# A nanobody at the edge of a metallophosphoesterase

A glutamate marks this binding site, offering a partner both its charged side chain and the backbone of the strand that carries it. It belongs to the target, a metallophosphoesterase family protein from *Thomasclavelia saccharogumia*, and the binder is a nanobody of 113 residues.

Target sequence: MKKIVIISDTHDVLRDEVIKELNTCDLIFHAGDFVKEEIYQQLQKIAPIIAVKGNNDKFDLPEELNCEIAGHKFYLTHQKKNVQNVDFYIFGHSHRYLEQKIDNTYYLNPGSCGRRRFSLPLTYMILYIDKNNYYVVRREIKR

Starting nanobody: QVQLQESGGGLVQAGGSLRLSCAASGNESYLILMGWYRQAPGKEREFVAAITWGGSTRYADSVKGRFTISRDNAKNTVYLQMNSLKPEDTAVYYCASALGTYWGQGTQVTVSS

The predicted pose of the binder on its target:
Amino acid sequence: MKKIVIISDTHDVLRDEVIKELNTCDLIFHAGDFVKEEIYQQLQKIAPIIAVKGNNDKFDLPEELNCEIAGHKFYLTHQKKNVQNVDFYIFGHSHRYLEQKIDNTYYLNPGSCGRRRFSLPLTYMILYIDKNNYYVVRREIKR
Amino acid sequence: QVQLQESGGGLVQAGGSLRLSCAASGNESYLILMGWYRQAPGKEREFVAAITWGGSTRYADSVKGRFTISRDNAKNTVYLQMNSLKPEDTAVYYCASALGTYWGQGTQVTVSS
């Protein structure tokens, strides 16, 4: 199976726990809000990254993106929008971890693995996937 | 629907260089993540390198520092510059998209000692 690490809302923080996880992944999805371009540049040096622009990002990234990975359709956006005809709908913004399947679409928000917002946990997500099978693993950074 | 066509394979002496090309056409969503894999006789196909549309890359440990993946998004073409070639690099090299959803036909690279 392919290992995809899904992160979001890192802001200007890239924690060691995340870096360690990313060193063994095939692909990073980032749902936006890097804040500093240097966080994006650091991630680019670790693994292939597919990323969208968050509301606090000033450098050049797409607002939304469709891609197909491991035989599955993905839609990536920062703030949740209208329904898309895809297998996986990845978003961020709220800093709230979500896994929810509605009809044939799996909605995934990894939460934030960067700066703590309110009392929300720091989280990220690992998607293990191949053509026929997938499963999601929630990771929490204890701080 | 994606079509991938490799070129640039051949015979080269150890220490030499080759540049592989992969011309891609079709649905742009499959072209976001492109890569190279290789298969030596009697072995399983193995990962060599990957690159995203944005230019982020990953390499297998066995090729780091010797191979460079790049892409020209205007031409939908992905390249593999292979330097300091070793006999162990002998294989059929395959272009792939979307983590192996689509494959090219392969191009033979043979490195003689």
């Amino acid at each position: 199976m392919k290992k995809i690490v899904i992160i979001s809302d890192t802001h200007d923080v890239l924690r060691d726990e995340v870096i360690k996880e990313l060193n063994t992944c095939d692909l990073i999805f980032h749902a936006g809000d890097f804040v500093k371009e240097e966080i994006y540049q650091q991630l680019q040096k670790i693994a292939p990254i597919i990323a969208v622009k968050g509301n606090n990002d000033k450098f050049d990234l797409p607002e939304e993106l469709n891609c197909e990975i491991a035989g599955h359709k993905f839609y990536l956006t920062h703030q949740k929008k209208n329904v898309q005809n895809v297998d996986f709908y990845i978003f961020g913004h709220s800093h709230r971890y979500l896994e929810q399947k509605i009809d044939n679409t799996y909605y995934l928000n990894p939460g934030s693995c960067g700066r703590r917002r309110f009392s929300l946990p720091l989280t990220y997500m690992i998607l293990y996937i191949d053509k026929n099978n997938y499963y999601v693993v929630r990771r929490e950074i204890k701080r | 629907q994606v079509q991938l066509q490799e070129s640039g394979g051949g015979l080269v002496q150890a220490g030499g260089s080759l540049r592989l090309s992969c011309a891609a056409s079709g649905n742009e969503s499959y072209l976001i993540l492109m890569g190279w894999y290789r298969q030596a006789p009697g072995k399983e196909r193995e990962f060599v390198a990957a690159i995203t549309w944005g230019g982020s890359t990953r390499y297998a440990d066995s090729v780091k520092g010797r191979f460079t993946i790049s892409r020209d998004n205007a031409k939908n073409t992905v390249y593999l510059q292979m330097n300091s070639l070793k006999p162990e690099d002998t294989a059929v090299y395959y272009c792939a998209s979307a983590l192996g959803t689509y494959w090219g036909q392969g191009t033979q690279v043979t490195v003689s000692s």

All structures and binding effects described here come from computation, not experiment. Residues are numbered sequentially along each chain, not by an antibody convention.

Initially, the binder's CDR1 loop meets that glutamate, Glu68, and nearby hydrophobic residues. CDR2 lies over the target's Pro48, while CDR3 reaches its Lys2 and the stretch from Ile69 to Gly71. Each design is compared with the working design, the best one so far.

## 1. Position 98

The first design puts phenylalanine in place of the binder's Ala98, a CDR3 residue that forms a backbone hydrogen bond with the target's Ala70. The predicted verdict on binding is that it is much worsened. No reliable binding geometry emerges, perhaps because backbones this close leave no room for a ring. Ala98 stays.

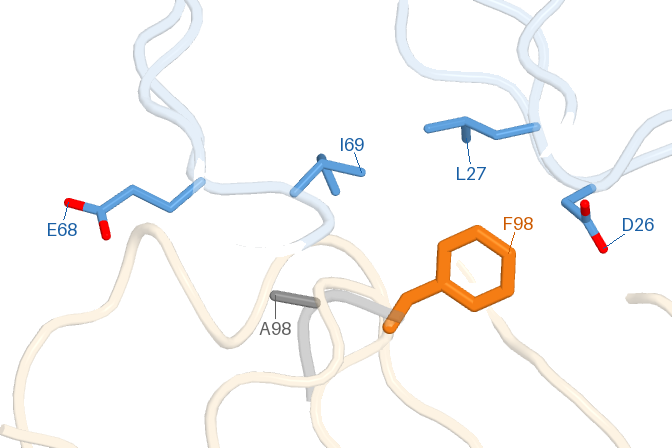
Phenylalanine in place of Ala98, overlaid on the earlier pose near Asp26, Leu27, Glu68 and Ile69, with the old side chain gray, the new one orange and the target blue. Here and below, any dashes link polar atoms that lie close in one sampled model; the text counts only contacts that most of the models share.

## 2. Position 32

In CDR1, Ile32 rests against the target's Ile50 and Cys67. When it comes to tryptophan in place of Ile32, predicted binding gets worse. The complex cannot be modelled with confidence, and the indole may be too large for this patch. Isoleucine is retained.

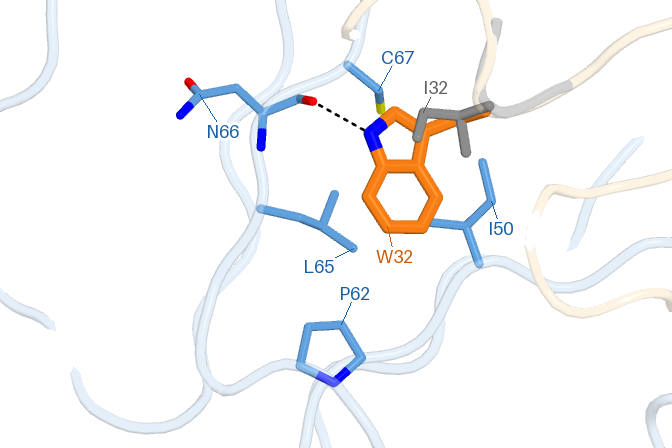
Tryptophan in place of Ile32, near the target's Ile50, Leu65 and Cys67.

## 3. Positions 33 and 98

This design has valine in place of both Ala98, the backbone partner of the target's Ala70, and CDR1's Leu33, which touches the target's Leu27, Pro48 and Ile69. The variant is predicted to be a far weaker binder than the working design. Its placement is uncertain: valine might fall short at 33, crowd the backbone at 98, or both. Neither is kept.

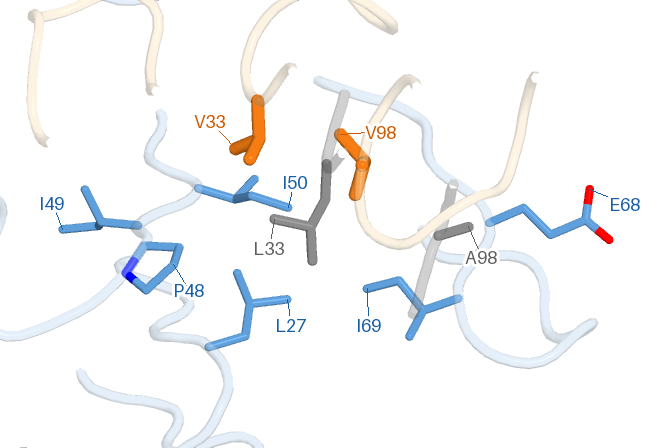
Valine in place of Leu33 and Ala98, near the target's Leu27, Pro48, Glu68 and Ile69.

## 4. Positions 29 and 52

Ser29 in CDR1 pairs its backbone with that of the target's Glu68, while Thr52 in CDR2 contacts the target's Pro48 and Ile49. Once asparagine is introduced in place of Ser29 and alanine in place of Thr52, the modelled interaction strengthens. Asn29 preserves the hydrogen bond and adds packing against Asn66 and Cys67, while Ala52 touches only Pro48. Either extra packing or reduced crowding could be responsible, and both mutations enter the working design.

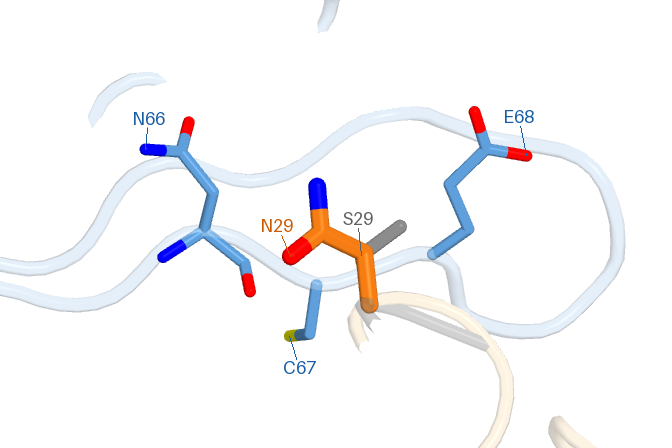
Asparagine in place of Ser29, beside the target's Asn66, Cys67 and Glu68.

## 5. Position 29

Next comes alanine in place of Asn29, which contacts the target's strand from Asn66 to Glu68. In short, binding is likely worse. Ala29 only grazes the strand and the backbone bond disappears, although the binder's Arg58 gains a hydrogen bond to the backbone of the target's Leu22. A small polar side chain may help hold CDR1 in position, and Asn29 remains.

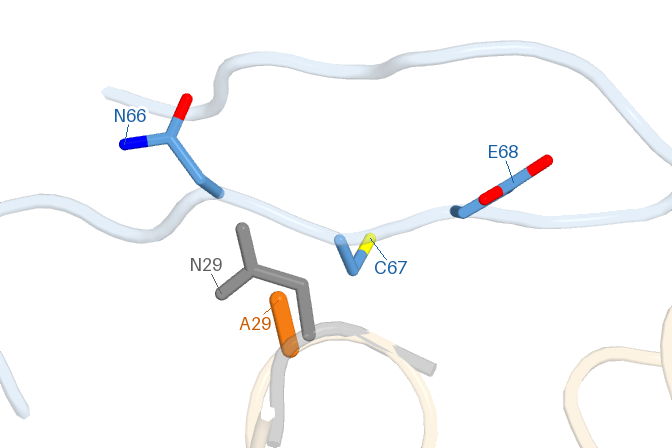
Alanine in place of Asn29, beside the target's Asn66, Cys67 and Glu68.

## 6. Position 56

Ser56 in CDR2 lies against the target's Gln44 and Pro48 and hydrogen-bonds to the backbone of Ile49. With isoleucine in place of Ser56, the computed verdict is much poorer binding. No dependable pose is found, plausibly because a branched hydrocarbon fits badly in a close, polar contact. The mutation is dropped.

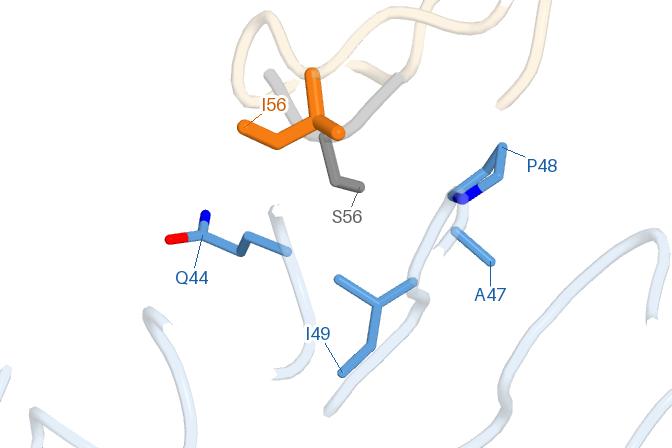
Isoleucine in place of Ser56, near the target's Gln44, Pro48 and Ile49.

## 7. Positions 29 and 101

Here arginine stands in place of Asn29, on the target's Glu68 strand, and alanine in place of CDR3's Thr101, which hydrogen-bonds to the backbone of the target's Gly71. For this pair, predicted binding gets far worse. The binder has no clear docking position, so arginine's bulk cannot be separated from the loss of threonine's hydroxyl. Both are discarded.

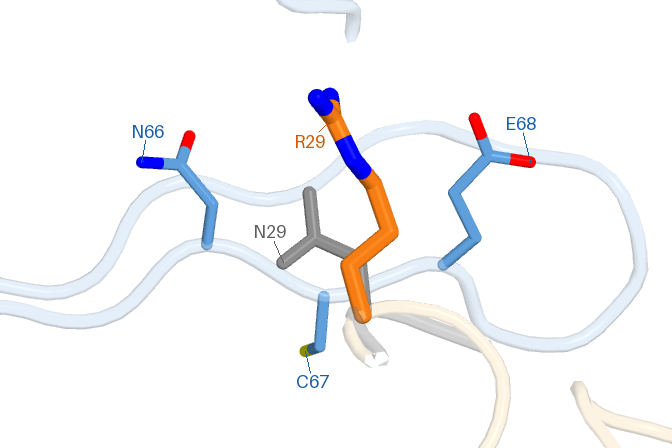
Arginine in place of Asn29, overlaid on the earlier pose beside the target's Asn66, Cys67 and Glu68.

## 8. Position 98

The binder's Ala98 is hydrogen-bonded to the target's Ala70 through its backbone. The variant with serine in place of Ala98 is expected to bind more strongly than the working design. Ser98 keeps that bond and adds another to the backbone of Glu68. A hydroxyl seems small enough to fit where the ring apparently could not, and serine is carried forward.

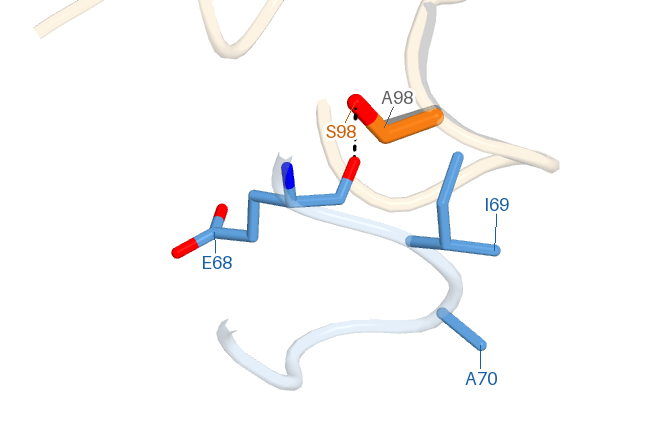
Serine in place of Ala98, beside the target's Glu68, Ile69 and Ala70.

## 9. Positions 29 and 57

Asn29 now contacts the target's Asn66 and the Glu68 backbone, whereas Thr57 in CDR2 merely brushes Gln44, Ala47 and Pro48. Once serine is put in place of Asn29 and alanine in place of Thr57, the predicted interaction strengthens. Ser29 keeps the backbone bond and packs against Cys67, while Ala57 remains peripheral. The contacts do not explain the gain, but asparagine is evidently dispensable. Both mutations are adopted.

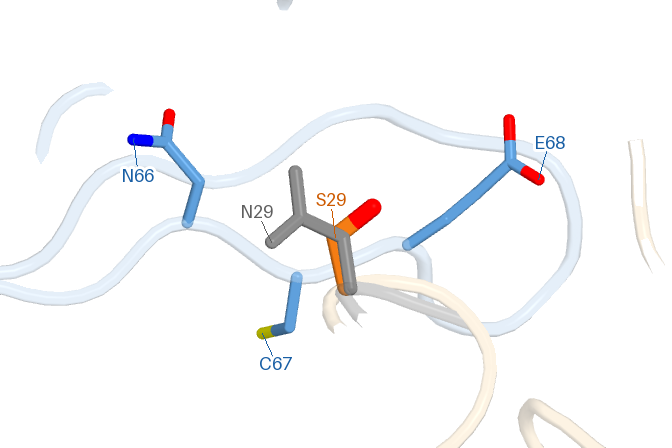
Serine in place of Asn29, beside the target's Asn66, Cys67 and Glu68.

## 10. Positions 30 and 33

This CDR1 design has arginine in place of Tyr30, which leans on the target's Glu68, and phenylalanine in place of Leu33, which meets Leu27, Pro48 and Ile69. Put briefly, binding is likely much worse. No trustworthy complex results. Arginine could in principle complement the glutamate, and the ring might crowd its patch, but neither mutation is tested alone or retained.

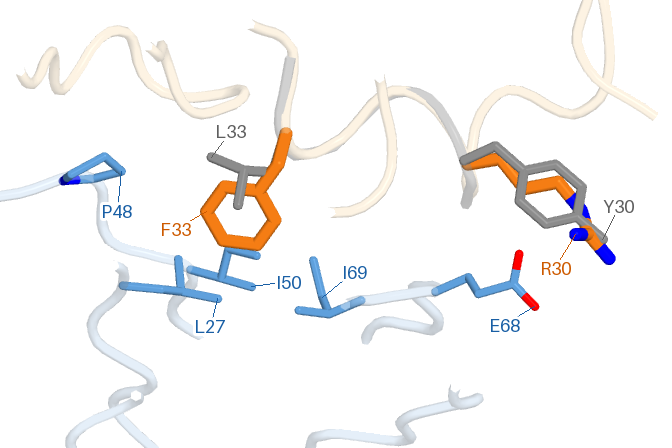
Phenylalanine in place of Leu33 and arginine in place of Tyr30, overlaid on the earlier pose near the target's Leu27, Pro48, Glu68 and Ile69.

## 11. Position 57

The binder's Ala57 skims the target's Gln44 and the stretch from Ile46 to Pro48. For serine in place of Ala57, the predicted verdict is that binding holds about steady. Serine makes the same faint contacts, suggesting that its hydroxyl finds no useful partner. Alanine stays.

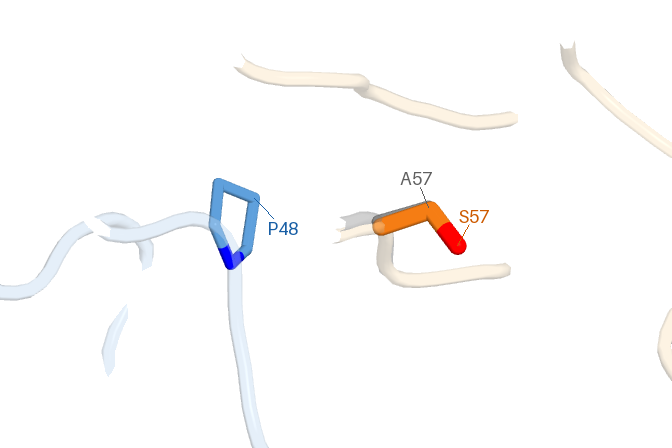
Serine in place of Ala57, near the target's Pro48.

## 12. Positions 33 and 57

Phenylalanine in place of Leu33, over the target's Leu27, Pro48 and Ile69, is now paired with aspartate in place of the peripheral Ala57. With these mutations, computed binding gets far worse. Phe33 keeps leucine's partners, Asp57 stays marginal, and the binder's Tyr30 gains a hydrogen bond to Glu68. However, its Ala52 loses Pro48 and its Leu99 loses Asp26. The ring may push neighbouring loops away, though the new charge could also contribute. The working design is unchanged.

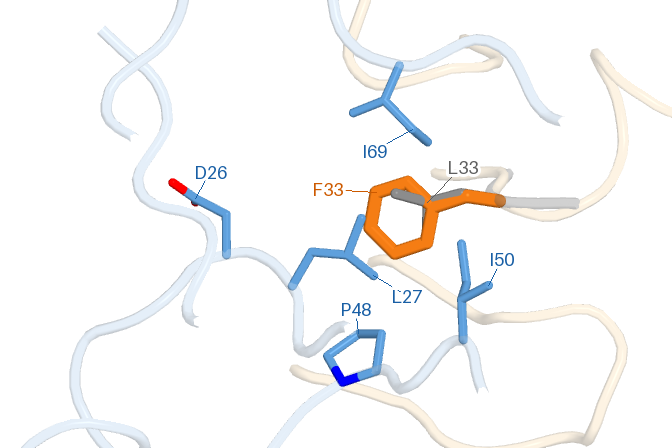
Phenylalanine in place of Leu33, near the target's Leu27, Pro48 and Ile69.

## 13. Position 30

The binder's Tyr30 packs against the target's Glu68. The variant with lysine in place of Tyr30 is predicted to be a stronger binder than the working design. Lys30 lies against the same residue without a modelled salt bridge, so any benefit from its positive charge may be a looser electrostatic attraction. Lysine is kept.

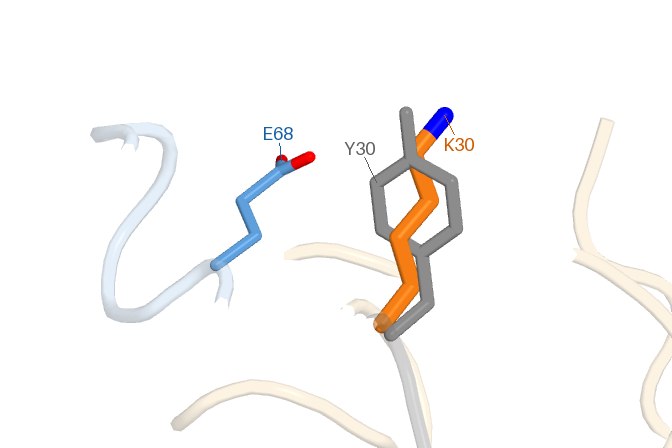
Lysine in place of Tyr30, beside the target's Glu68.

## 14. Positions 56 and 99

Ser56 contacts the target's Gln44, Pro48 and Ile49, and CDR3's Leu99 covers its Lys2, Asp26 and Ile69. Once threonine is introduced in place of Ser56 and glycine in place of Leu99, the modelled interaction weakens greatly. Thr56 retains the Ile49 hydrogen bond but leaves Pro48. Gly99 gives up leucine's packing, although its backbone and the binder's Tyr37 now hydrogen-bond to Lys2. These bonds probably cannot repay the packing lost at one or both positions, and neither mutation is kept.

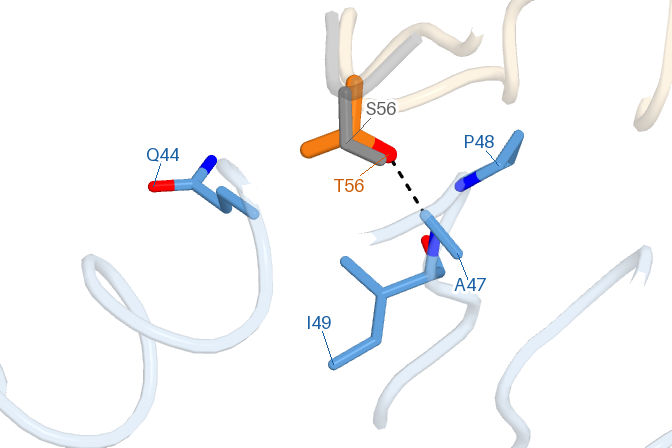
Threonine in place of Ser56, near the target's Gln44, Pro48 and Ile49.

## 15. Positions 32 and 99

This design places leucine in place of Ile32, against the target's Ile50 and Cys67, and histidine in place of Leu99, against Lys2, Asp26 and Ile69. In brief, binding is likely far worse. The pose is unresolved, and either altered branching at 32 or a polar ring at 99 could disturb the fit. Both are set aside.

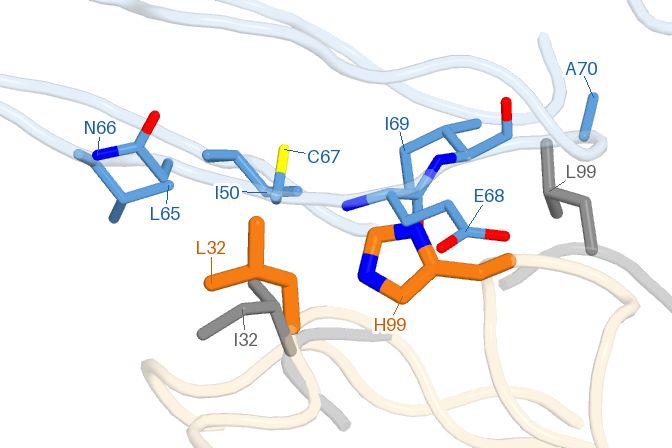
Histidine in place of Leu99 and leucine in place of Ile32, overlaid on the earlier pose near the target's Ile50, Cys67 and Ile69.

## 16. Positions 52 and 56

In CDR2, valine in place of Ala52, which touches the target's Pro48, accompanies threonine in place of Ser56, which touches Gln44, Pro48 and Ile49. The predicted verdict is greatly worsened binding. Val52 adds contact with Ile49, but Thr56 loses Pro48 and exchanges its Ile49 hydrogen bond for one to Gln44. Elsewhere in the binder, Lys30 gains a salt bridge with Glu68 and Leu99 reaches Leu27, while Leu33 loses Pro48 and Arg58 loses its bond to the Cys25 backbone. Added bulk in CDR2 may shift the whole nanobody, and the pair is not adopted.

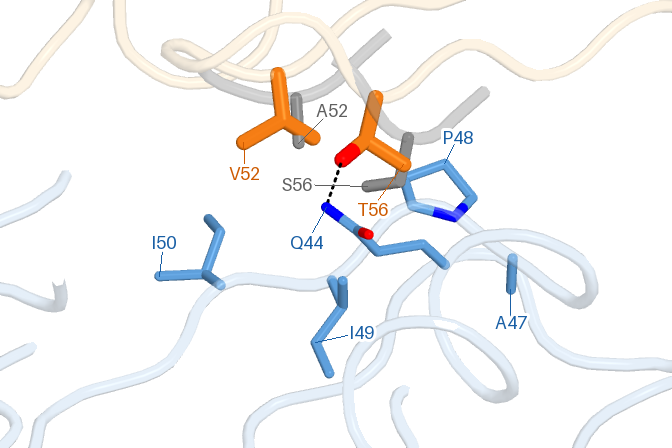
Threonine in place of Ser56 and valine in place of Ala52, near the target's Gln44, Pro48 and Ile49.

## What the target asks of a binder

Design 13 is the best overall, with a confidently modelled interface and far better predicted binding than the start. It carries Lys30, Ala52, Ala57 and Ser98, with position 29 restored to serine.

Final nanobody: QVQLQESGGGLVQAGGSLRLSCAASGNESKLILMGWYRQAPGKEREFVAAIAWGGSARYADSVKGRFTISRDNAKNTVYLQMNSLKPEDTAVYYCASSLGTYWGQGTQVTVSS

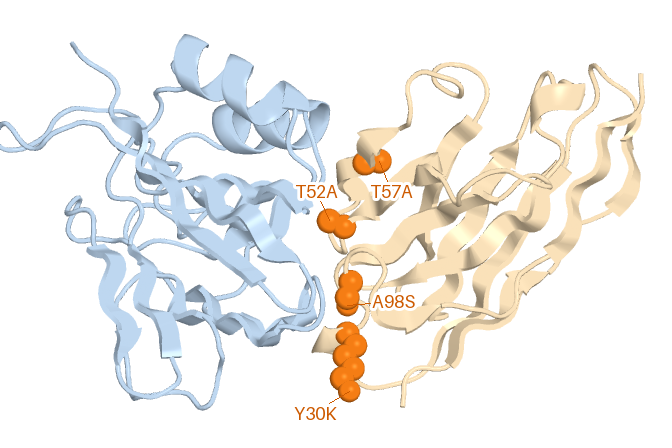
The final complex, with the target pale blue, the binder pale orange and side chains that differ from the start as orange spheres.

Along the target's Glu68 strand and the following loop, the predictions favor small polar residues: Ser29 and Ser98 secure the backbone, and Thr101 bonds to Gly71. The glutamate itself is met by the binder's Lys30 and by Tyr102, which hydrogen-bonds to it in the final model.

The hydrophobic surface around the target's Leu27, Ile50 and Ile69 appears best served by the binder's medium-sized aliphatic residues, Ile32, Leu33 and Leu99, although the latter two were only mutated alongside other positions. Over the target's Pro48, the predictions favor a compact CDR2 with Ala52 and Ser56, supported by Arg58 bonding to the Cys25 backbone. Position 57 accepts alanine or serine.

The clearest things to avoid are large rings at binder positions 32 and 98, a branched hydrophobe at 56 and alanine at 29. New hydrogen bonds or salt bridges offer little predicted benefit when existing packing is lost along the way.